# Shaping a Minibinder for a Bacterial Peptidase C51 Domain

Our target was a bacterial peptidase C51 domain-containing protein: MIPSENIPPIIEPPWLEIAREEIGVCEIPGSKNNPRIIEYGQATVLKATNDETPWCSAFVNWCFAQVGIEGTRSAAARSWIHWGDEIKEPVLGCVCVLKRGLSLWQGHVGFFIGKVPTNHIQLLGGNQGNTVRIEAFPANRVLSYRIPTERKVA

We started from this 78-residue minibinder: QKKLSYSEVVEMIHYFVYLVKIKNKKLAEEILKEILLEAFGEEKWKEFKKALKKSKLKDYEEIKKALEKLLKAYKENQ

Computed backbone of the complex, before any changes:
Amino acid sequence: MIPSENIPPIIEPPWLEIAREEIGVCEIPGSKNNPRIIEYGQATVLKATNDETPWCSAFVNWCFAQVGIEGTRSAAARSWIHWGDEIKEPVLGCVCVLKRGLSLWQGHVGFFIGKVPTNHIQLLGGNQGNTVRIEAFPANRVLSYRIPTERKVA
Amino acid sequence: QKKLSYSEVVEMIHYFVYLVKIKNKKLAEEILKEILLEAFGEEKWKEFKKALKKSKLKDYEEIKKALEKLLKAYKENQ
Repeated sequence: MIPSENIPPIIEPPWLEIAREEIGVCEIPGSKNNPRIIEYGQATVLKATNDETPWCSAFVNWCFAQVGIEGTRSAAARSWIHWGDEIKEPVLGCVCVLKRGLSLWQGHVGFFIGKVPTNHIQLLGGNQGNTVRIEAFPANRVLSYRIPTERKVA
Repeated sequence: QKKLSYSEVVEMIHYFVYLVKIKNKKLAEEILKEILLEAFGEEKWKEFKKALKKSKLKDYEEIKKALEKLLKAYKENQ
């Protein structure tokens, strides 16, 4: 029996499927004029997000919008700690909010992919190295894991 | 002392607007104070604090417009 190192998830949330299709979208050096990244910013209420604003929250909002789920509509990563229902144990595709030092307002946000050694988690997110990609982060940075409030599919 | 970049001020304003939308008045005021003190100075915070005492949270469109004007001035002052 061959070890099953690449068994796909049985059920993926539809917004995570959307996010995976965006892997590789990246900033163009010298400006943020990639039209796809500008489009992510349109999922937020302040259109200035396409003018040098970090876009990790815009990306998460955009992914939810593609499947009819209302996100925070905010470019602020910290907005997600007030969104949806908090869960103690992460599940595939839940929203994960990370702190940045002691800041009250700075953070990072992406979709949980899995736990990895050594006390790290993988997130699929935007603006991770200026790109949509999967990246590992220390688990001690996690502020909250969030899922959409249970609703009928739109 | 570290100055806030334009993009940092934009993100803080987005957070403030969101906190007002969800009616988290206490944290919204803390974030607004941080924006105004760090980006614009104590005199600007004092002006906004006075204006906020006259406004309800449901009037956030006017607060948002005022912050957008300040943001434009902040970018021009870079």

Let's begin with the site. The binder's first helix lay across the target's S74, A75 and A76 and the helical stretch from A77 to H82, flanked by the target loop residues L46, T53 and W105. The binder's E11 and H14 hydrogen-bonded to the target backbone, while its Y15 and Y18 supplied broad aromatic packing.

Every structure and every effect on binding described here was computed, and none was measured in a laboratory. Each design made two binder mutations in the template, meaning the best design so far.

## 1. H14N and E34R

With H14N and E34R, the design was predicted to bind far more weakly than the start. The binder's H14 had rested on target L46 and A75 and hydrogen-bonded to the A75 backbone, while its E34 had no steady partner. Asparagine may be too small to replace that ring, but the variant could not be placed reliably.

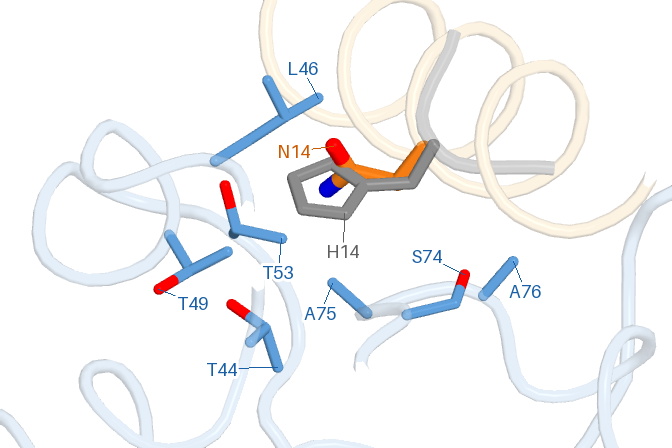
H14N laid onto the template's pose, with the old side chain gray, the new one orange, and target residues including L46, S74 and A75 blue. Dashes in these pictures mark polar contacts in a single prediction; the text counts only contacts that most of the models share.

## 2. E11F and L27G

Predicted affinity fell sharply with E11F and L27G. Phenylalanine cannot accept the hydrogen bond that binder E11 took from the backbone of target A77. Binder L27 had only grazed target H82, but glycine could loosen helix 2. Without a dependable pose, both explanations remained guesses.

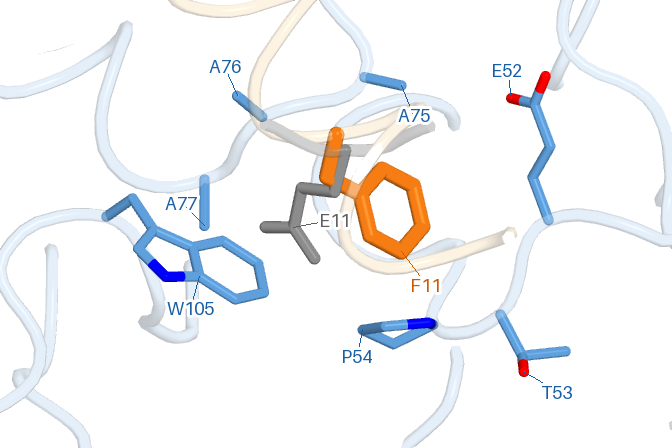
E11F beside target A76, A77 and W105.

## 3. M12F and L19H

Next came M12F and L19H, which ranked far worse. The binder's M12 had leaned on target W105, and its L19 on target H82. Rigid rings might fit there less easily than aliphatic chains, although the modelled complex was too uncertain to tell.

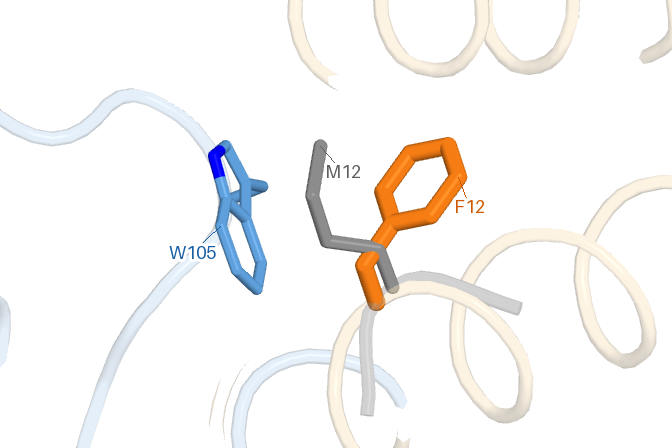
M12F beside target W105.

## 4. E11K and Y18W

The pairing of E11K and Y18W came out far behind in the prediction, with no clear binding mode. Lysine reversed the charge and removed the acceptor facing target A77. Tryptophan may also have been too bulky where binder Y18 had fitted against target T72, S74, S79 and H82.

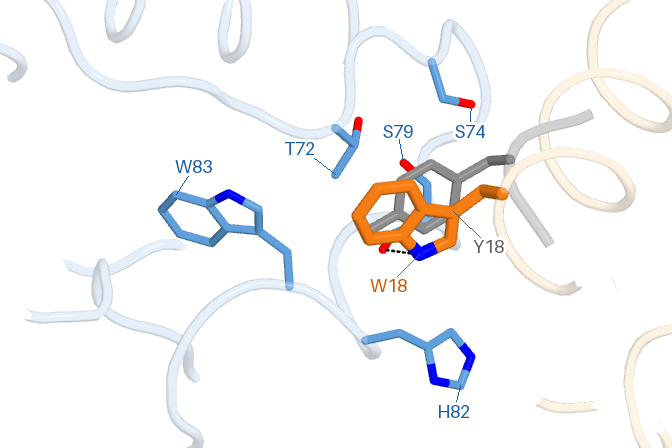
Y18W among target T72, S74, S79 and H82.

## 5. L19Y and K75R

Together, L19Y and K75R were predicted to destabilize the complex severely. Binder L19 had touched target H82, and binder K75 had formed a salt bridge with target D51. Arginine keeps that charge, so we might suspect the larger tyrosine, but no trustworthy pose emerged to support the idea.

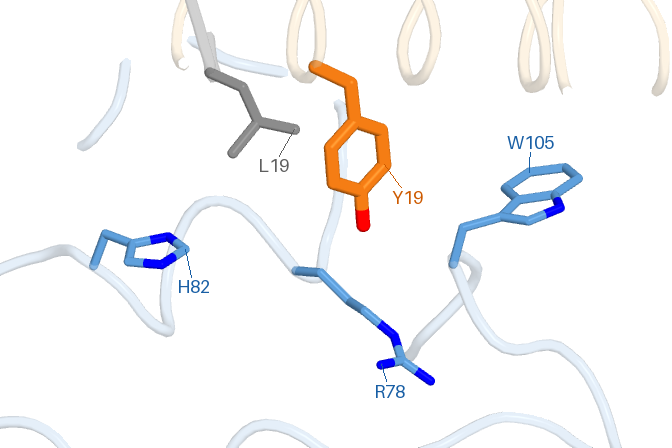
L19Y near target R78, H82 and W105.

## 6. E8W and H14I

The design carrying E8W and H14I ranked worse. Binder W8 lay against target P54, R100 and Q106, giving up glutamate's hydrogen bond to Q106 and its contact with W105. Binder I14 still covered target L46 and A75 but made neither of histidine's hydrogen bonds. Nonpolar packing apparently did not repay the polar losses.

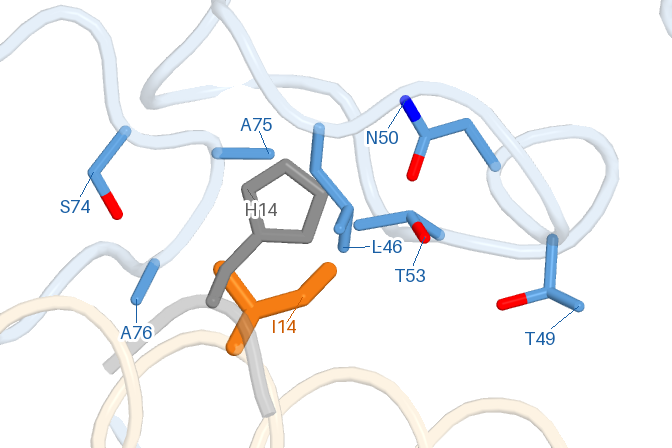
H14I among target L46, T53, A75 and A76.

## 7. E11S and Y18E

With E11S and Y18E, predicted affinity fell steeply, and the binder found no convincing position. Serine probably could not reach the backbone of target A77 as glutamate had. At binder position 18, a charged chain replaced the ring that had covered target S79 and H82.

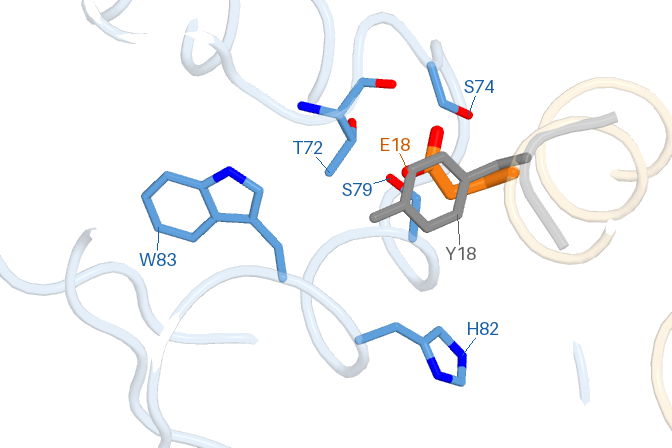
Y18E laid onto the template's pose, near target T72, S74, S79 and H82.

## 8. M12L and H14W

M12L with H14W was predicted to bind much more weakly. Binder L12 still met target W105, and binder W14 spread onto target A48, T53 and A76. However, the hydrogen bond to the target's A75 backbone disappeared, and binder E11 lost its hold on target A76 and A77. The large indole may have crowded out its neighbor.

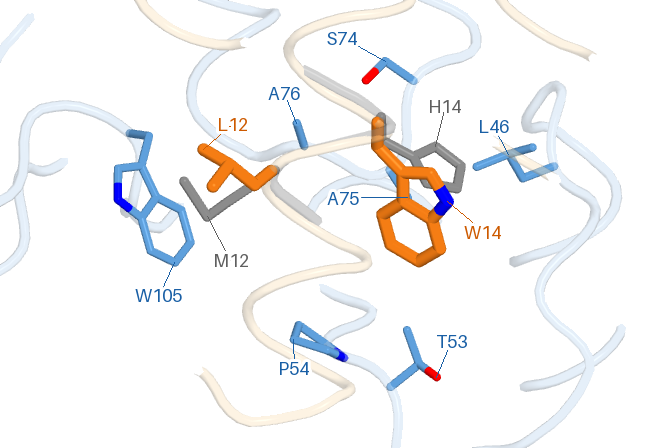
H14W and M12L with target L46, T53, A75, A76 and W105.

## 9. Y15F and Y18F

Y15F and Y18F left predicted affinity about the same, and the start remained our template. Both rings kept most of their packing, although binder position 15 lost its hydrogen bond and contact with target H82, as binder L19 also drew away. This suggested that the rings mattered more than their hydroxyls.

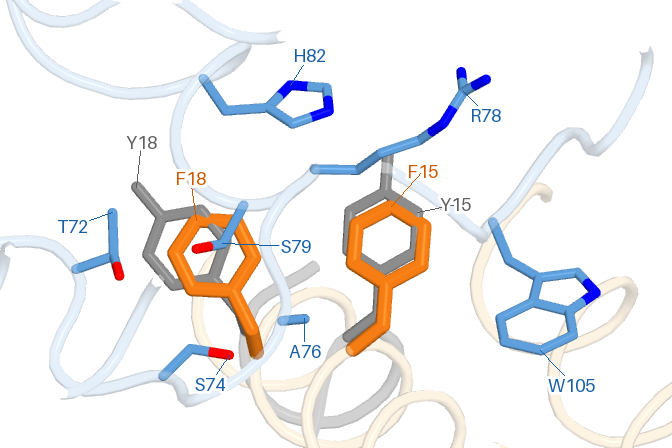
Y15F and Y18F against target residues including R78, S79, H82 and W105.

## 10. V10A and A73E

V10A and A73E ranked about level with the template and were not kept. Alanine only brushed target T53, where valine had packed, and binder position 73 had no steady contact either way. The T53 contact looked dispensable.

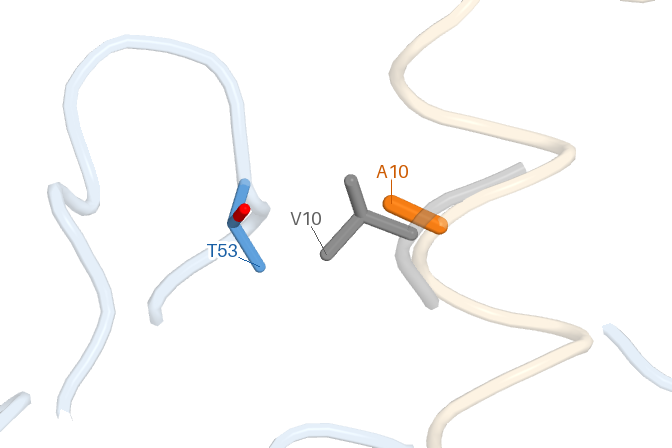
V10A beside target T53.

## 11. I35L and W45Y

With I35L and W45Y, the design was predicted to bind more tightly, and it became the template. Neither position, in binder helices 2 and 3 respectively, steadily touched the target before or after, so contacts did not explain the gain. Perhaps the binder's own helices settled together differently.

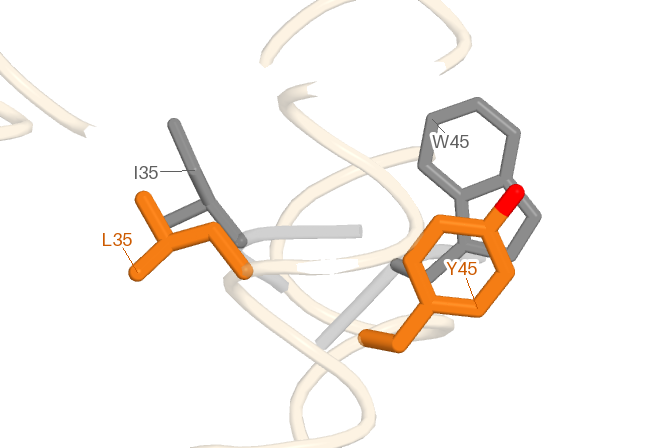
I35L and W45Y, with no target residue close enough to draw.

## 12. E11D and K75L

On this new template, E11D and K75L ranked far worse. Aspartate kept the charge but, one carbon shorter, lost the bond to target A77 and scarcely reached the surface. Binder H14 also lost both hydrogen bonds. Leucine removed binder K75's salt bridge, which in this template went to target E52. Either mutation could have contributed.

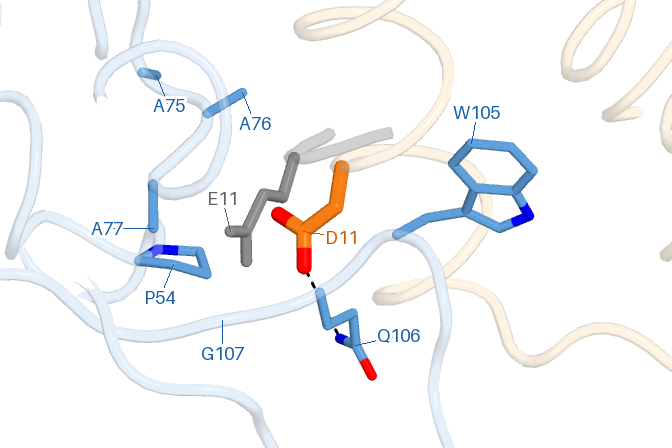
E11D near target A76, A77, W105 and Q106.

## 13. S7Y and E68D

S7Y and E68D made little difference to the prediction, so the template stayed. Binder Y7 extended serine's contact with target P54 to E52 and T53, while either acid at binder position 68 merely skimmed target L46. Covering more of this loop brought no evident benefit.

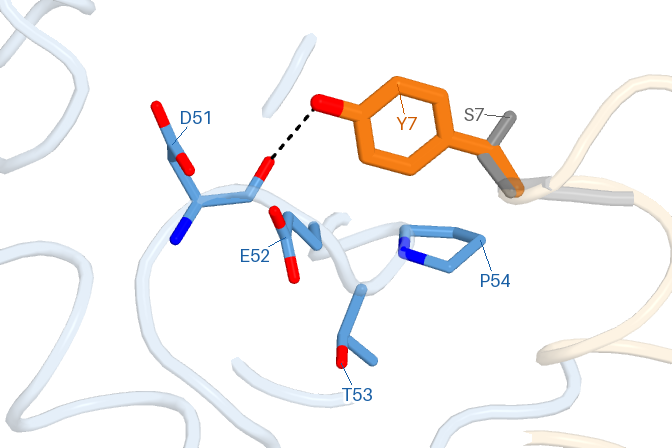
S7Y alongside target E52, T53 and P54.

## 14. L19H and F40Y

Predicted affinity fell with L19H and F40Y. Binder H19 still met target H82, but the binder's Y15 and I22 stopped packing against it, and its position 40 stayed off the interface. Every ring tried at position 19 had accompanied a loss, hinting that leucine suited this spot, though none was tested alone.

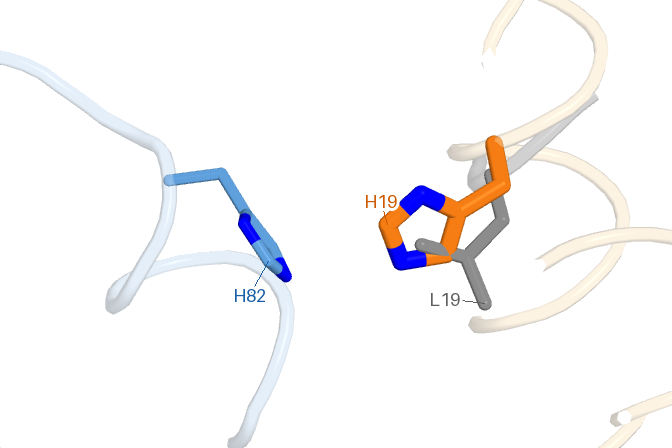
L19H beside target H82.

## 15. V10A and L57F

V10A and L57F came out ahead in the prediction, and both were carried into the template. The contacts offered no explanation. Alanine largely withdrew from target T53, binder loop position 57 still had no steady target partner, and the hydrogen bonds to target Q106 and A77 dropped out. The level result in design 10 hinted at a role for L57F, but both the template and the accompanying mutation differed there.

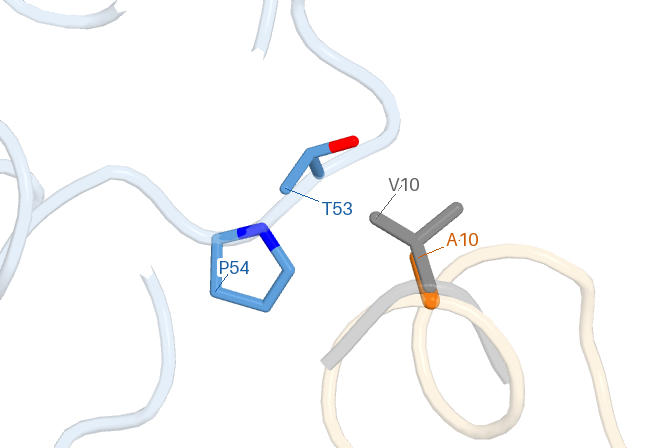
V10A near target T53 and P54.

## 16. E11V and M12V

E11V and M12V were predicted to destabilize the complex. The valines kept the same target partners, P54, A76 and W105, but binder E34 lost the hydrogen bond it made to target W105 in this template. Short, beta-branched side chains may have packed less snugly or weakened helix 1.

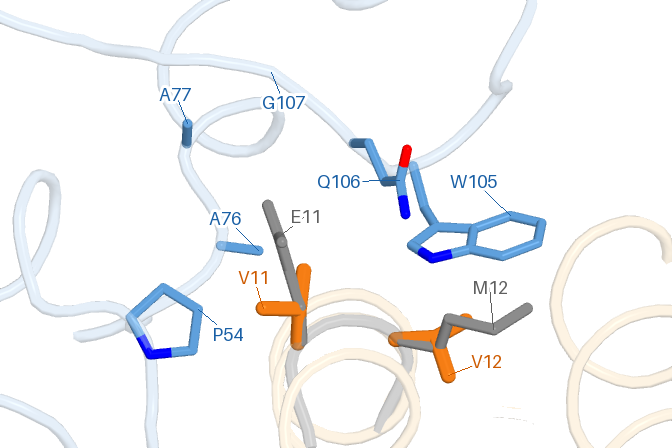
E11V and M12V with target P54, A76 and W105.

## 17. I31V and E34S

The combination of I31V and E34S ranked worse. In helix 2, binder position 31 shifted from target L104 to W105, and serine kept a hydrogen bond to that tryptophan. Meanwhile, the binder's E8 and E11 left target W105. Binder E11 gained bonds to target A77 and Q106, which apparently did not compensate.

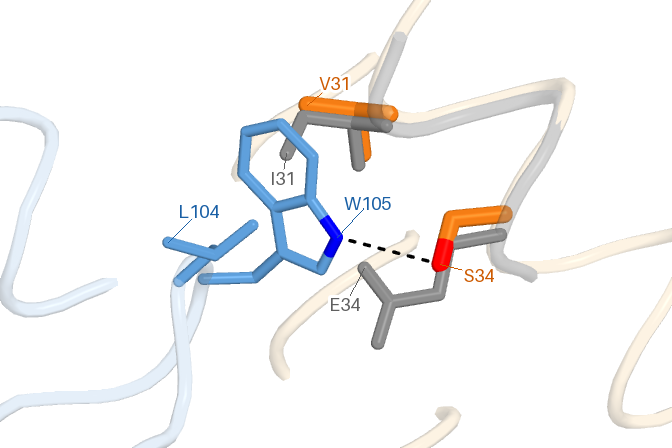
E34S and I31V beside target L104 and W105.

## 18. S7D and E68D

With S7D and E68D, the design was predicted to bind far more weakly. Binder S7 had hydrogen-bonded to the backbone of target E52, whereas aspartate rested on target P54, possibly repelled by the acidic loop. Binder D68 barely reached target L46, where glutamate had packed in this template. Helix 1 also lost its bond to target A75 and some packing on target W105. E68D had been tolerated in design 13, but with less contact to lose, so we could not blame S7D alone.

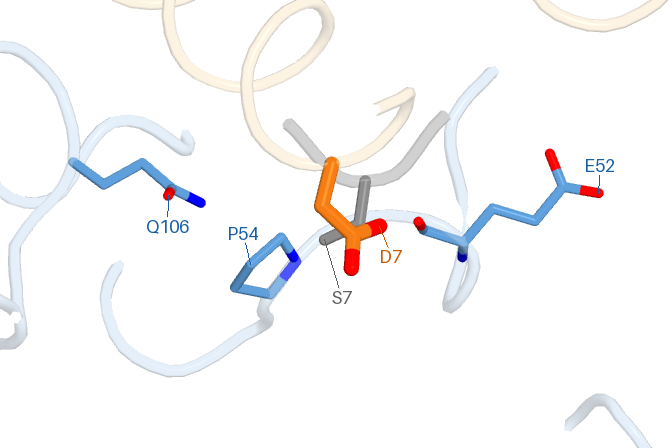
S7D near target E52, P54 and Q106.

## What this target wants

The best overall was design 15, which carried V10A, I35L, W45Y and L57F and ranked far better than the start: QKKLSYSEVAEMIHYFVYLVKIKNKKLAEEILKELLLEAFGEEKYKEFKKALKKSKFKDYEEIKKALEKLLKAYKENQ

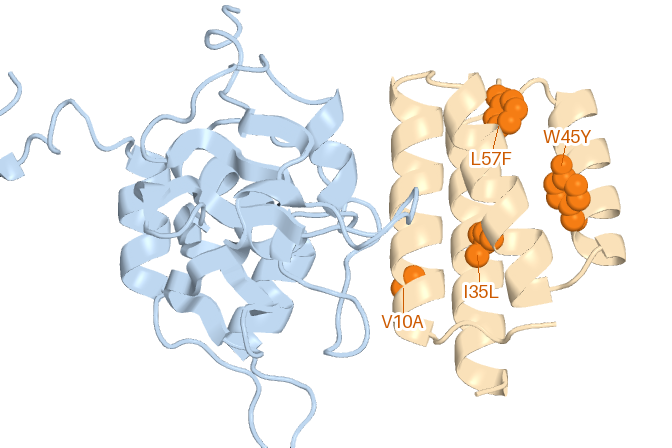
The final complex, with the target pale blue, the binder pale orange, and side chains that differ from the start as orange spheres.

So what should you take away? The predictions favored keeping the core of binder helix 1: glutamate at 11, long enough to reach target A76 and W105, and histidine at 14, combining packing on target L46 with a bond to the A75 backbone. They favored aromatic rings at 15 and 18 over target S79 and its neighbors, with tyrosine or phenylalanine serving about equally. Around that core, the preferred binder kept M12, I31 and E34 against target L104 and W105, its L19 against target H82, and its S7 and K75 by target E52.

Because mutations came in pairs, the cautions are tentative. The predictions argued against replacing binder E11 or H14, putting rings at 19, using tryptophan or glutamate at 18, or placing an acid at 7. The predicted gains came from designs that left those residues intact and changed positions at the edge of the interface or outside it.